Client: My target is a putative Zn-dependent hydrolase from Actinomycetota: MTMRVTHFGHSCLLVETGAARVLLDPGTLSHGFEELEGLDAVLVTHAHPDHVDVERLPSLLDGNDGAVLRAEPGVAASLSESGLPALPLHPGESFDVAGVTTTAVGGRHALIHADVARIGNVGFLLSAEGEPTLFHPGDSYEATPEGVDVLAVPLNAPWAASKETVDFVRAVGAREGLLIHDGLLSPAGRAVYGGQVTTLGGLAVRPLDGTTPVEF

My starting design is a 91-residue minibinder: MSRRERRKRRRVAEMLRRIVELFERGMDKDDRQERDMLKALKALLKNMKKNPDKPIPKRMIRELLEQASELSPDNKELQKSIKKLEKFLDE

The two are predicted to dock like this:
């Protein structure tokens, strides 16, 4: 079995590994995930709307037998308070679903500005026996866990500078990767920022072409 | 939704309510993991009561039952109730 990854724009990824289908960060700048079936879990890295679309999330879960919803602790609490049951996954904790172990790392969103309150953020490591390990960091370059085979690289945001992106990519040291958090970039911007990741970061970036799955 | 499906859904909600009661009575209120679990269990029960025409959220129920069982291994009445609901979900 190979790991397959589908990019639904911005930071939304469907990861198929082990016997599981796991959707990460179905946010307001992502499209096409609404029709997905057979989801075992939905994971949310942090509370910003571009990573969790609270309007589309309920029907997505309904269409997937109430797929397991796990999230950064603040998001999980907020979703549960609004009546959408969610469990937190705190940094250092793991859970298993359908042969996939998911581990949360990190704990806080990247600094946007001194005057902007810093919220929580967890990154997710997804691993299955005999398959590559994928790391989705959310919106943070702080956690650089060991053993990452495939890195999802956030490219562009008010908190993201390309020099820091390159340092993050180097520190993680994954062999391959894919680009996320690209929803505000023009094609030219994506080429420039992505080029820095490959040229300076040394990461073999797999091209994403629409919603065609990429095998790793 | 068929009459049979509505009956099953109501029975699941009833069994879940009992599990929430047993978990809450036996929990350590100062334990973060147990507080988080109770919050999620209550949210699930509230969601099921508020949305009577939606499908039974079997995947989330099973996950919550598994986690609750791991947090309270010595609560025999809770364990019995969890096993009973797990079996009922398979019927």
């Amino acid at each position: 079995m190979t790991m397959r990854v589908t990019h639904f724009g911005h930071s939304c990824l469907l990861v198929e590994t082990g016997a599981a289908r796991v959707l990460l960060d179905p946010g307001t700048l992502s499209h096409g995930f609404e029709e997905l079936e057979g989801l075992d879990a939905v994971l949310v890295t942090h509370a910003h709307p571009d990573h969790v679309d609270v309007e589309r999330l309920p029907s997505l879960l309904d269409g997937n037998d109430g797929a397991v919803l796990r999230a950064e602790p603040g998001v999980a609490a907020s979703l549960s308070e609004s009546g959408l049951p969610a469990l937190p996954l705190h940094p250092g904790e793991s859970f298993d679903v359908a042969g996939v172990t998911t581990t949360a790392v990190g704990g806080r969103h990247a600094l946007i500005h001194a005057d902007v309150a810093r919220i929580g953020n967890v990154g997710f490591l997804l691993s299955a026996e005999g398959e590559p390990t994928l790391f989705h960091p959310g919106d943070s370059y702080e956690a650089t866990p060991e053993g990452v085979d495939v890195l999802a690289v956030p490219l562009n945001a008010p908190w993201a500078a390309s020099k820091e992106t390159v340092d993050f990519v180097r520190a993680v040291g994954a062999r391959e990767g894919l680009l996320i958090h690209d929803g505000l970039l023009s094609p030219a911007g994506r080429a420039v920022y992505g080029g820095q990741v490959t040229t300076l970061g040394g990461l073999a970036v797999r091209p994403l072409d629409g919603t065609t799955p990429v095998e790793f | 939704m068929s009459r049979r499906e509505r009956r099953k859904r109501r029975r699941v909600a009833e069994m879940l309510r009992r599990i929430v009661e047993l978990f809450e009575r036996g929990m350590d209120k100062d334990d973060r993991q147990e507080r988080d679990m109770l919050k999620a269990l209550k949210a699930l029960l509230k969601n099921m009561k508020k949305n009577p025409d939606k499908p039974i959220p079997k995947r989330m129920i099973r996950e919550l039952l598994e986690q609750a069982s791991e947090l309270s291994p010595d609560n025999k009445e809770l364990q019995k109730s969890i096993k009973k609901l797990e079996k009922f979900l398979d019927e």

How does it sit?

Consultant: Every structure and binding effect here is predicted, not measured. The binder uses its second and third helices. Its Met37, Ala40, Ala43, Leu44, Met60 and Leu64 cover a target loop around Pro85 and Leu87. On one side, binder Arg32 and Asp36 meet target His90, with Arg32 also reaching Glu93. On the other, the binder backbone from Lys58 to Met60 hydrogen-bonds to target Asp65 and Gly66. Binder Lys54, Arg59 and Glu63 form salt bridges with target Asp62, Asp40 and Arg70, respectively.

Client: Does the first trial, D36E, bind less well than the start?

Consultant: No, it is predicted to bind better. On the binder's second helix, Glu36 keeps the contact with target Pro88 and the hydrogen bond to His90, and now also rests against that histidine. The extra methylene probably improves its reach. D36E carries forward.

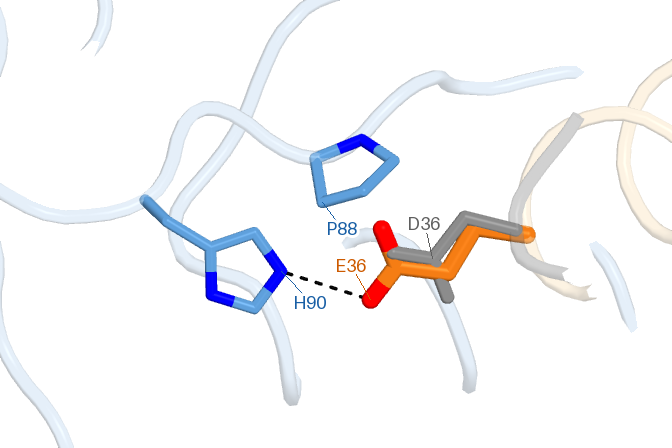
D36E beside target Pro88 and His90, with the old side chain gray, the new one orange and target residues blue. The close-ups each come from a single predicted structure, whose polar contacts are dashed; the text follows the consensus of the predictions, so the two can differ.

Client: Does E36W+R59K represent an improvement?

Consultant: No, a large predicted regression, with a different pose. Binder Trp36 leaves target His90 for the stretch from Leu84 to Leu87. Binder Lys59 hydrogen-bonds to target Ser94, abandoning arginine's links to Leu39, Asp40 and Asp65. Either substitution could be responsible.

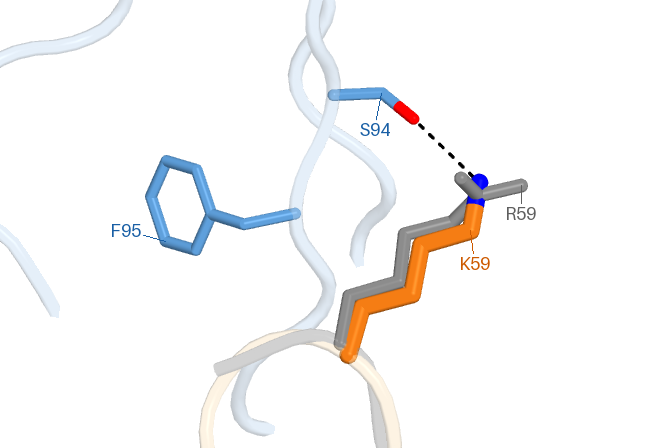
R59K near target Ser94 and Phe95, with the old binder laid onto the new pose.

Client: Before I order K54Y+E63D, does it hurt binding?

Consultant: Yes, predicted binding suffers badly. Binder Tyr54 still touches target Asp62 but has no charge for a salt bridge. Binder Asp63 keeps its bridge to target Arg70, yet binder Met60 slips off target Val68 and Ala86. The shorter acid may pull the helix out of place, though the two effects cannot be separated.

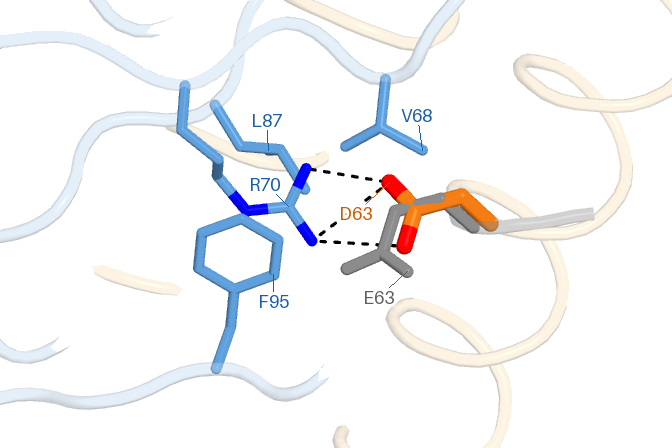
E63D with target Val68, Arg70, Leu87 and Phe95.

Client: Would ordering Q33R+N51R give me a better binder?

Consultant: Yes, a better one by prediction. Binder Gln33 only grazes target Glu93, whereas Arg33 forms a salt bridge with it. In the binder's loop, Arg51 replaces an uninvolved asparagine and takes over Lys54's bridge to target Asp62. Long, positive side chains plausibly suit these acidic edges, but neither earns the credit alone. Both join D36E in the best design so far.

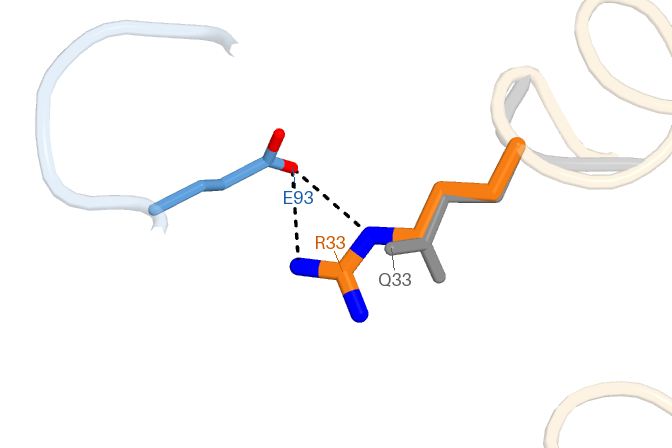
Q33R beside target Glu93.

Client: Is K83R+D90A an upgrade?

Consultant: No, more of a predicted sidegrade. Both positions lie on the binder's fourth helix and make no lasting target contact before or after. The pair is not kept.

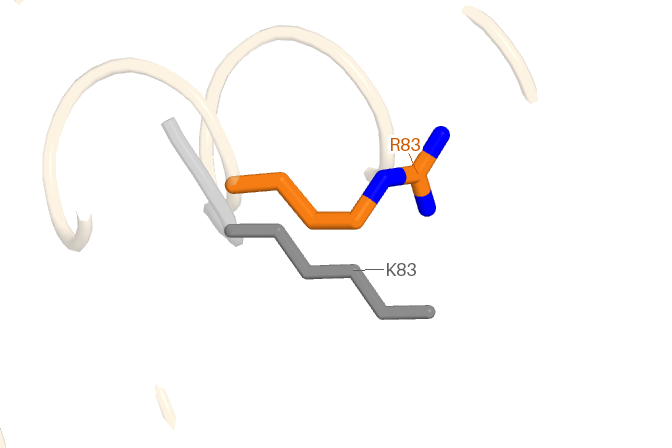
K83R, with no target residue close enough to draw.

Client: Does Q67E bind less well than the best design so far?

Consultant: No, it is expected to bind about as well. On the binder's third helix, Glu67 trades glutamine's contact with target Leu87 for a salt bridge to Arg70. Binder Met60 picks up that leucine, while binder Arg33 loses its bridge to target Glu93. Gains and losses may cancel, and Gln67 stays.

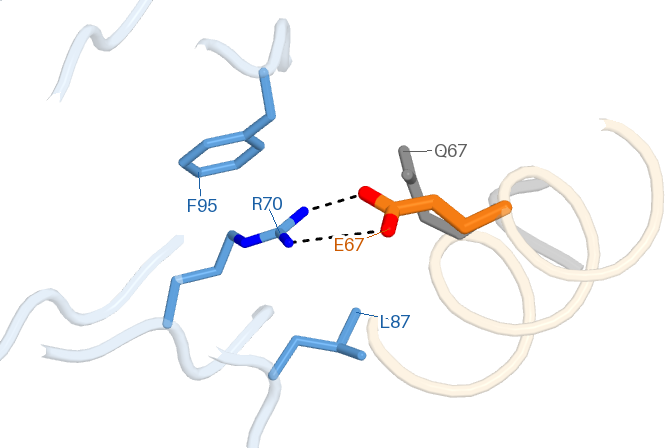
Q67E with target Arg70, Leu87 and Phe95.

Client: Does K46T improve binding?

Consultant: No, computed binding is neither better nor worse. Position 46 is on the binder's second helix, but neither lysine nor threonine engages the target steadily there. Lys46 remains.

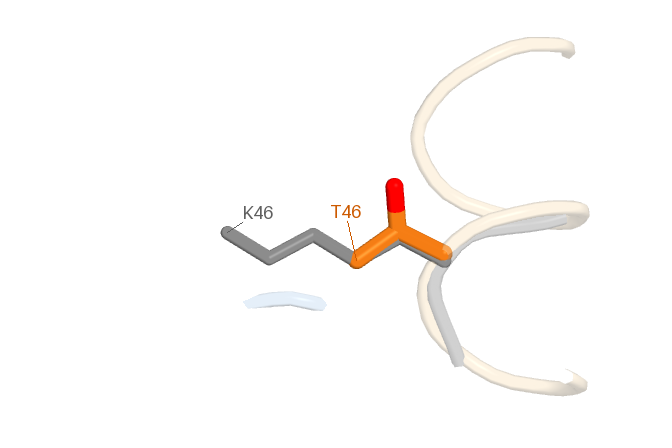
K46T, with no target residue within drawing range.

Client: Before E36W+L44F goes on the order sheet, does it hurt?

Consultant: Yes, modelled binding suffers greatly. Binder Glu36 normally meets target Pro88 and His90, and binder Leu44 lies against target Pro85. The variant has no reliable placement, so its contacts cannot explain the result. Crowding by either larger ring is only a possibility.

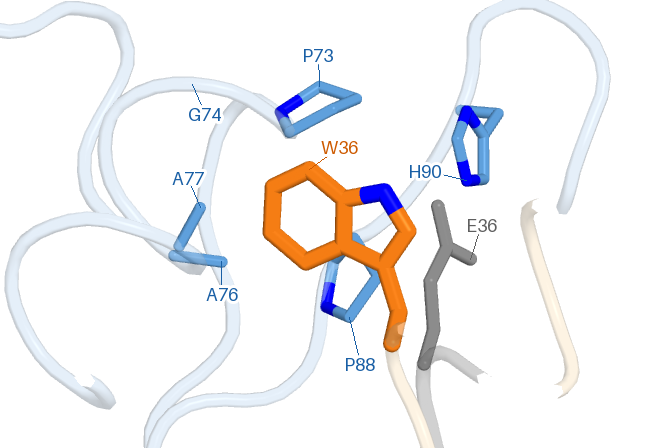
E36W with target residues including Ala77, Pro88 and His90.

Client: Would R6K give me a better binder than I have now?

Consultant: No, an equivalent one in the predictions. Neither side chain holds the target from this spot on the binder's first helix. Binder Arg59 loses some packing against target Asp40, at no evident cost. Arg6 stays.

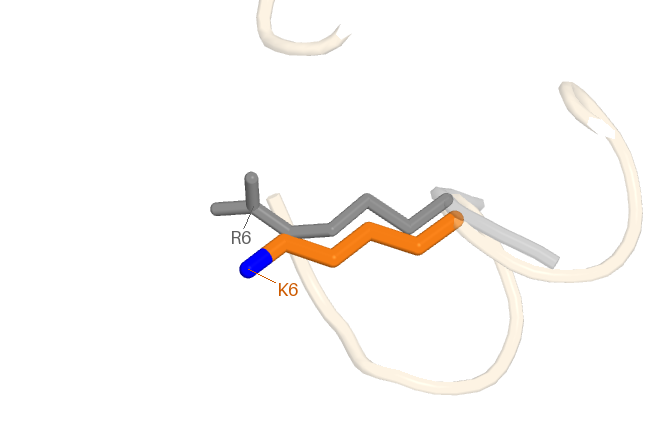
R6K, with no target residue near enough to show.

Client: Is M60P+Q67E an upgrade?

Consultant: No, a steep predicted downgrade. Binder Met60 hydrogen-bonds through its backbone to target Gly66 and nestles against Val68, Pro85 and Ala86; proline merely touches Gly66. Binder Glu67 gains a bridge to target Arg70, but binder Arg32 lets go of target His90 and Glu93. Since Q67E alone is neutral, suspicion falls on the proline.

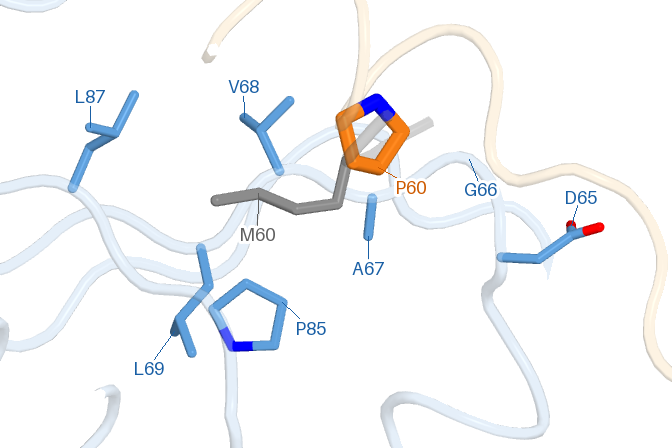
M60P with target residues including Gly66, Val68, Pro85 and Leu87.

Client: Does M60P alone bind less well than the best design so far?

Consultant: Yes, far less well, as modelled. Binder Pro60 again only touches target Gly66, and binder Lys58 loses its backbone bond to target Asp65. Proline has neither an amide hydrogen to donate nor methionine's long nonpolar reach, so it probably spoils both the backbone pairing and the packing.

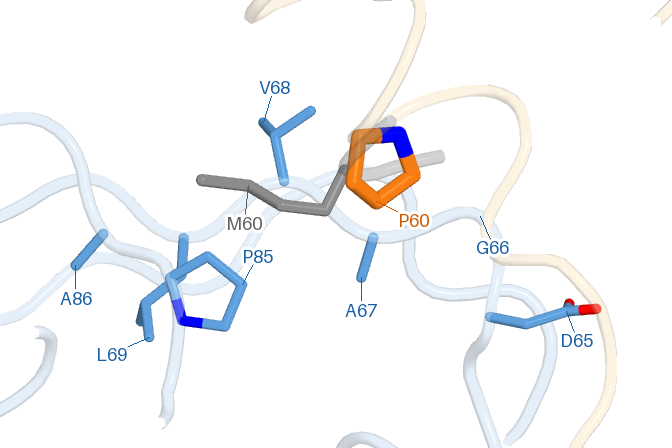
M60P with target residues including Asp65, Gly66, Val68 and Ala86.

Client: Does E36Q represent an improvement?

Consultant: No, a large computed regression. Binder Gln36 still touches target Pro88 but leaves His90 to hydrogen-bond with the backbone of Pro73. Binder Arg32 also loses its bridge to target Glu93. Glutamine is about glutamate's size, and both acids hold His90, so the negative charge appears to matter.

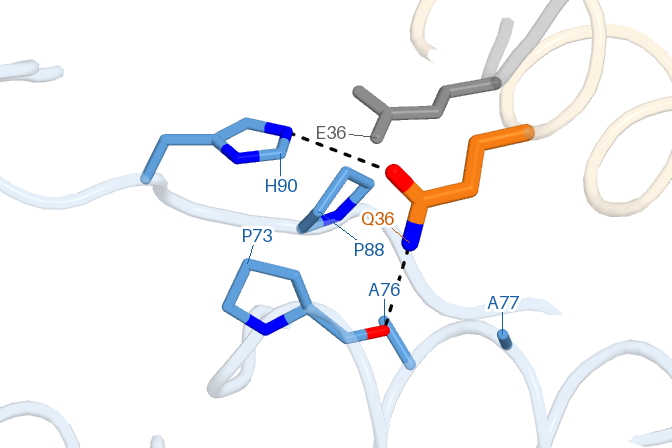
E36Q with target residues including Pro73, Pro88 and His90.

Client: Before I order Q67D, does it hurt binding?

Consultant: Yes, predicted binding suffers. Like glutamate, binder Asp67 exchanges target Leu87 for a bridge to Arg70. This time, though, binder Arg32 loses target His90 and Glu93. Perhaps the shorter acid makes that bridge only by shifting the binder, which would explain why glutamate is tolerated better.

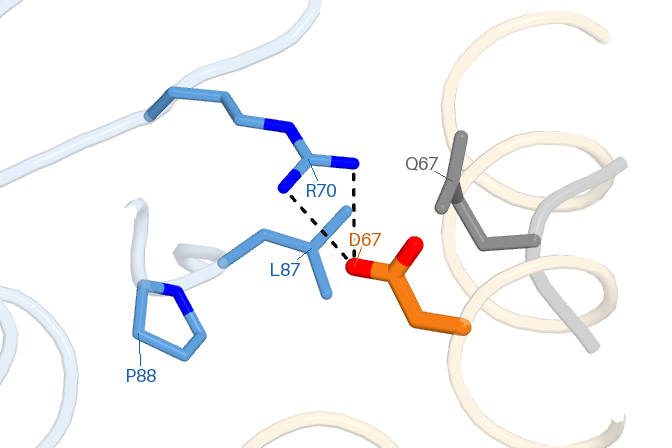
Q67D with target Arg70, Leu87 and Pro88.

Client: Would ordering A43G+K54R get me a better binder?

Consultant: No, the prediction is an equivalent binder. Binder Gly43 only brushes target Ser80 and Pro85, where alanine sits snugly. Meanwhile binder Arg54 adds a salt bridge to target Asp62, and binder Lys46 reaches the target from Glu81 to Gly83. These gains may offset the lost packing. Neither substitution is kept.

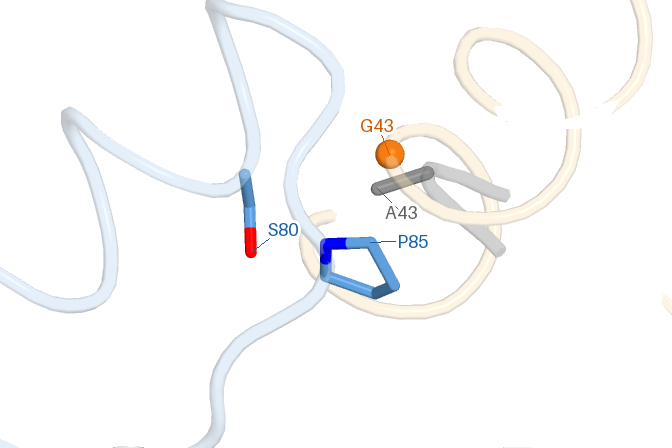
A43G beside target Ser80 and Pro85.

Client: Is A43R an upgrade?

Consultant: No, a major downgrade in predicted binding. No dependable pose emerges, so there are no new contacts to interpret. Binder Ala43 faces target Ser80 and Pro85 at close range, and I infer that the space admits alanine or glycine but is too tight for arginine.

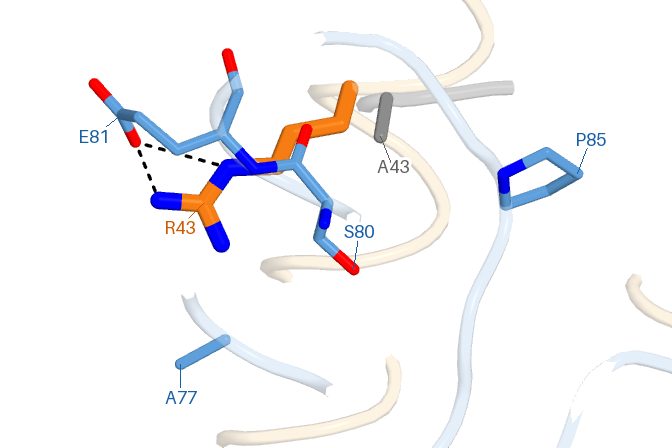
A43R with target Ala77, Ser80, Glu81 and Pro85.

Client: Does R17K+M60P bind less well than the best design so far?

Consultant: Yes, it is predicted to bind much less well. Position 17, on the binder's first helix, has no stable target contact either way. Binder Pro60 again forfeits methionine's packing and its backbone bond to target Gly66. The proline alone is enough to account for a drop like this.

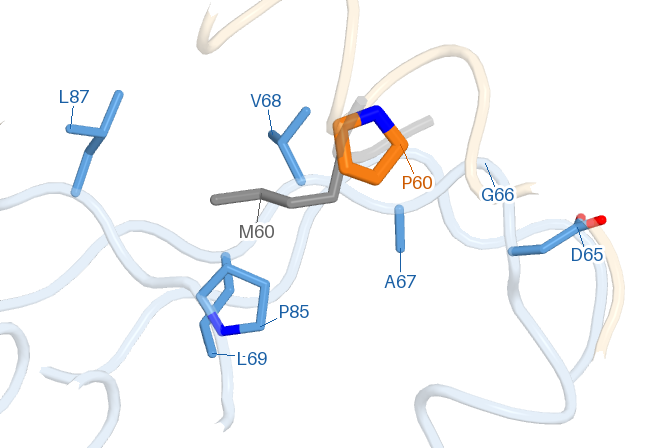
M60P with target residues including Asp65, Gly66, Pro85 and Leu87.

Client: Does K54R+E63V improve binding?

Consultant: No, it is a large regression in the predictions. Binder Arg54 gains a bridge to target Asp62, while binder Val63 still touches target Val68 but cannot pair with Arg70. K54R is tolerated alongside A43G, so the missing acid is the likelier cause, although no trial isolates it.

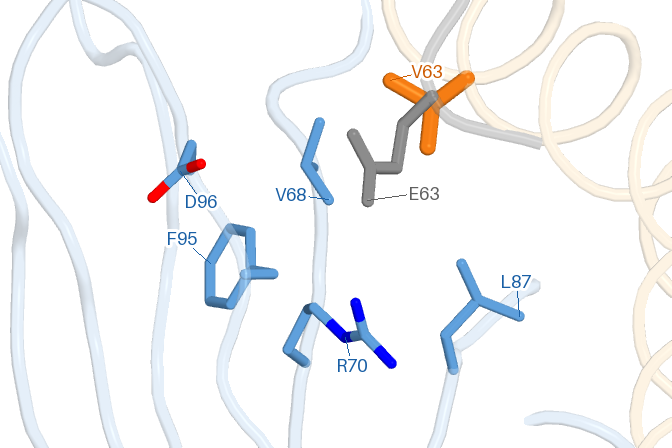
E63V with target residues including Val68, Arg70 and Leu87.

Client: Which design comes out best overall?

Consultant: The one carrying Q33R+D36E+N51R, which has a confidently modelled interface and is predicted to bind better than the start: MSRRERRKRRRVAEMLRRIVELFERGMDKDDRREREMLKALKALLKNMKKRPDKPIPKRMIRELLEQASELSPDNKELQKSIKKLEKFLDE

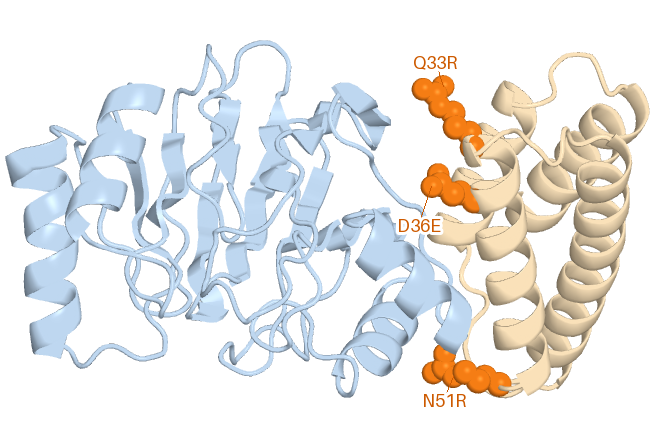
The whole final complex, with the target pale blue, the binder pale orange and the Q33R+D36E+N51R side chains as orange spheres.

Client: So what does this target want from a binder?

Consultant: The predictions favor a nonpolar center with matched charges around it. Binder Met37, Ala40, Leu44 and Leu64 cover target Pro85 and Leu87, though none is varied alone. Binder position 43 does best staying small. Methionine suits position 60, packing against target Val68, Pro85 and Ala86 while its backbone pairs with Gly66.

Around that center, they favor binder Glu36 against target His90, and the binder's Arg33 and Arg51, taken together, facing target Glu93 and Asp62. Binder Arg32 also holds target His90 and Glu93, contacts that weaken in several poorer variants. Binder Arg59 and Glu63 look worth keeping opposite target Asp40 and Arg70, though that evidence comes from paired substitutions.

On the binder, they disfavor proline at 60, arginine at 43, glutamine at 36 and aspartate at 67, as well as both combinations containing Trp36. Substitutions away from the interface change little, and a new salt bridge seems to offer no gain when it costs good contacts elsewhere.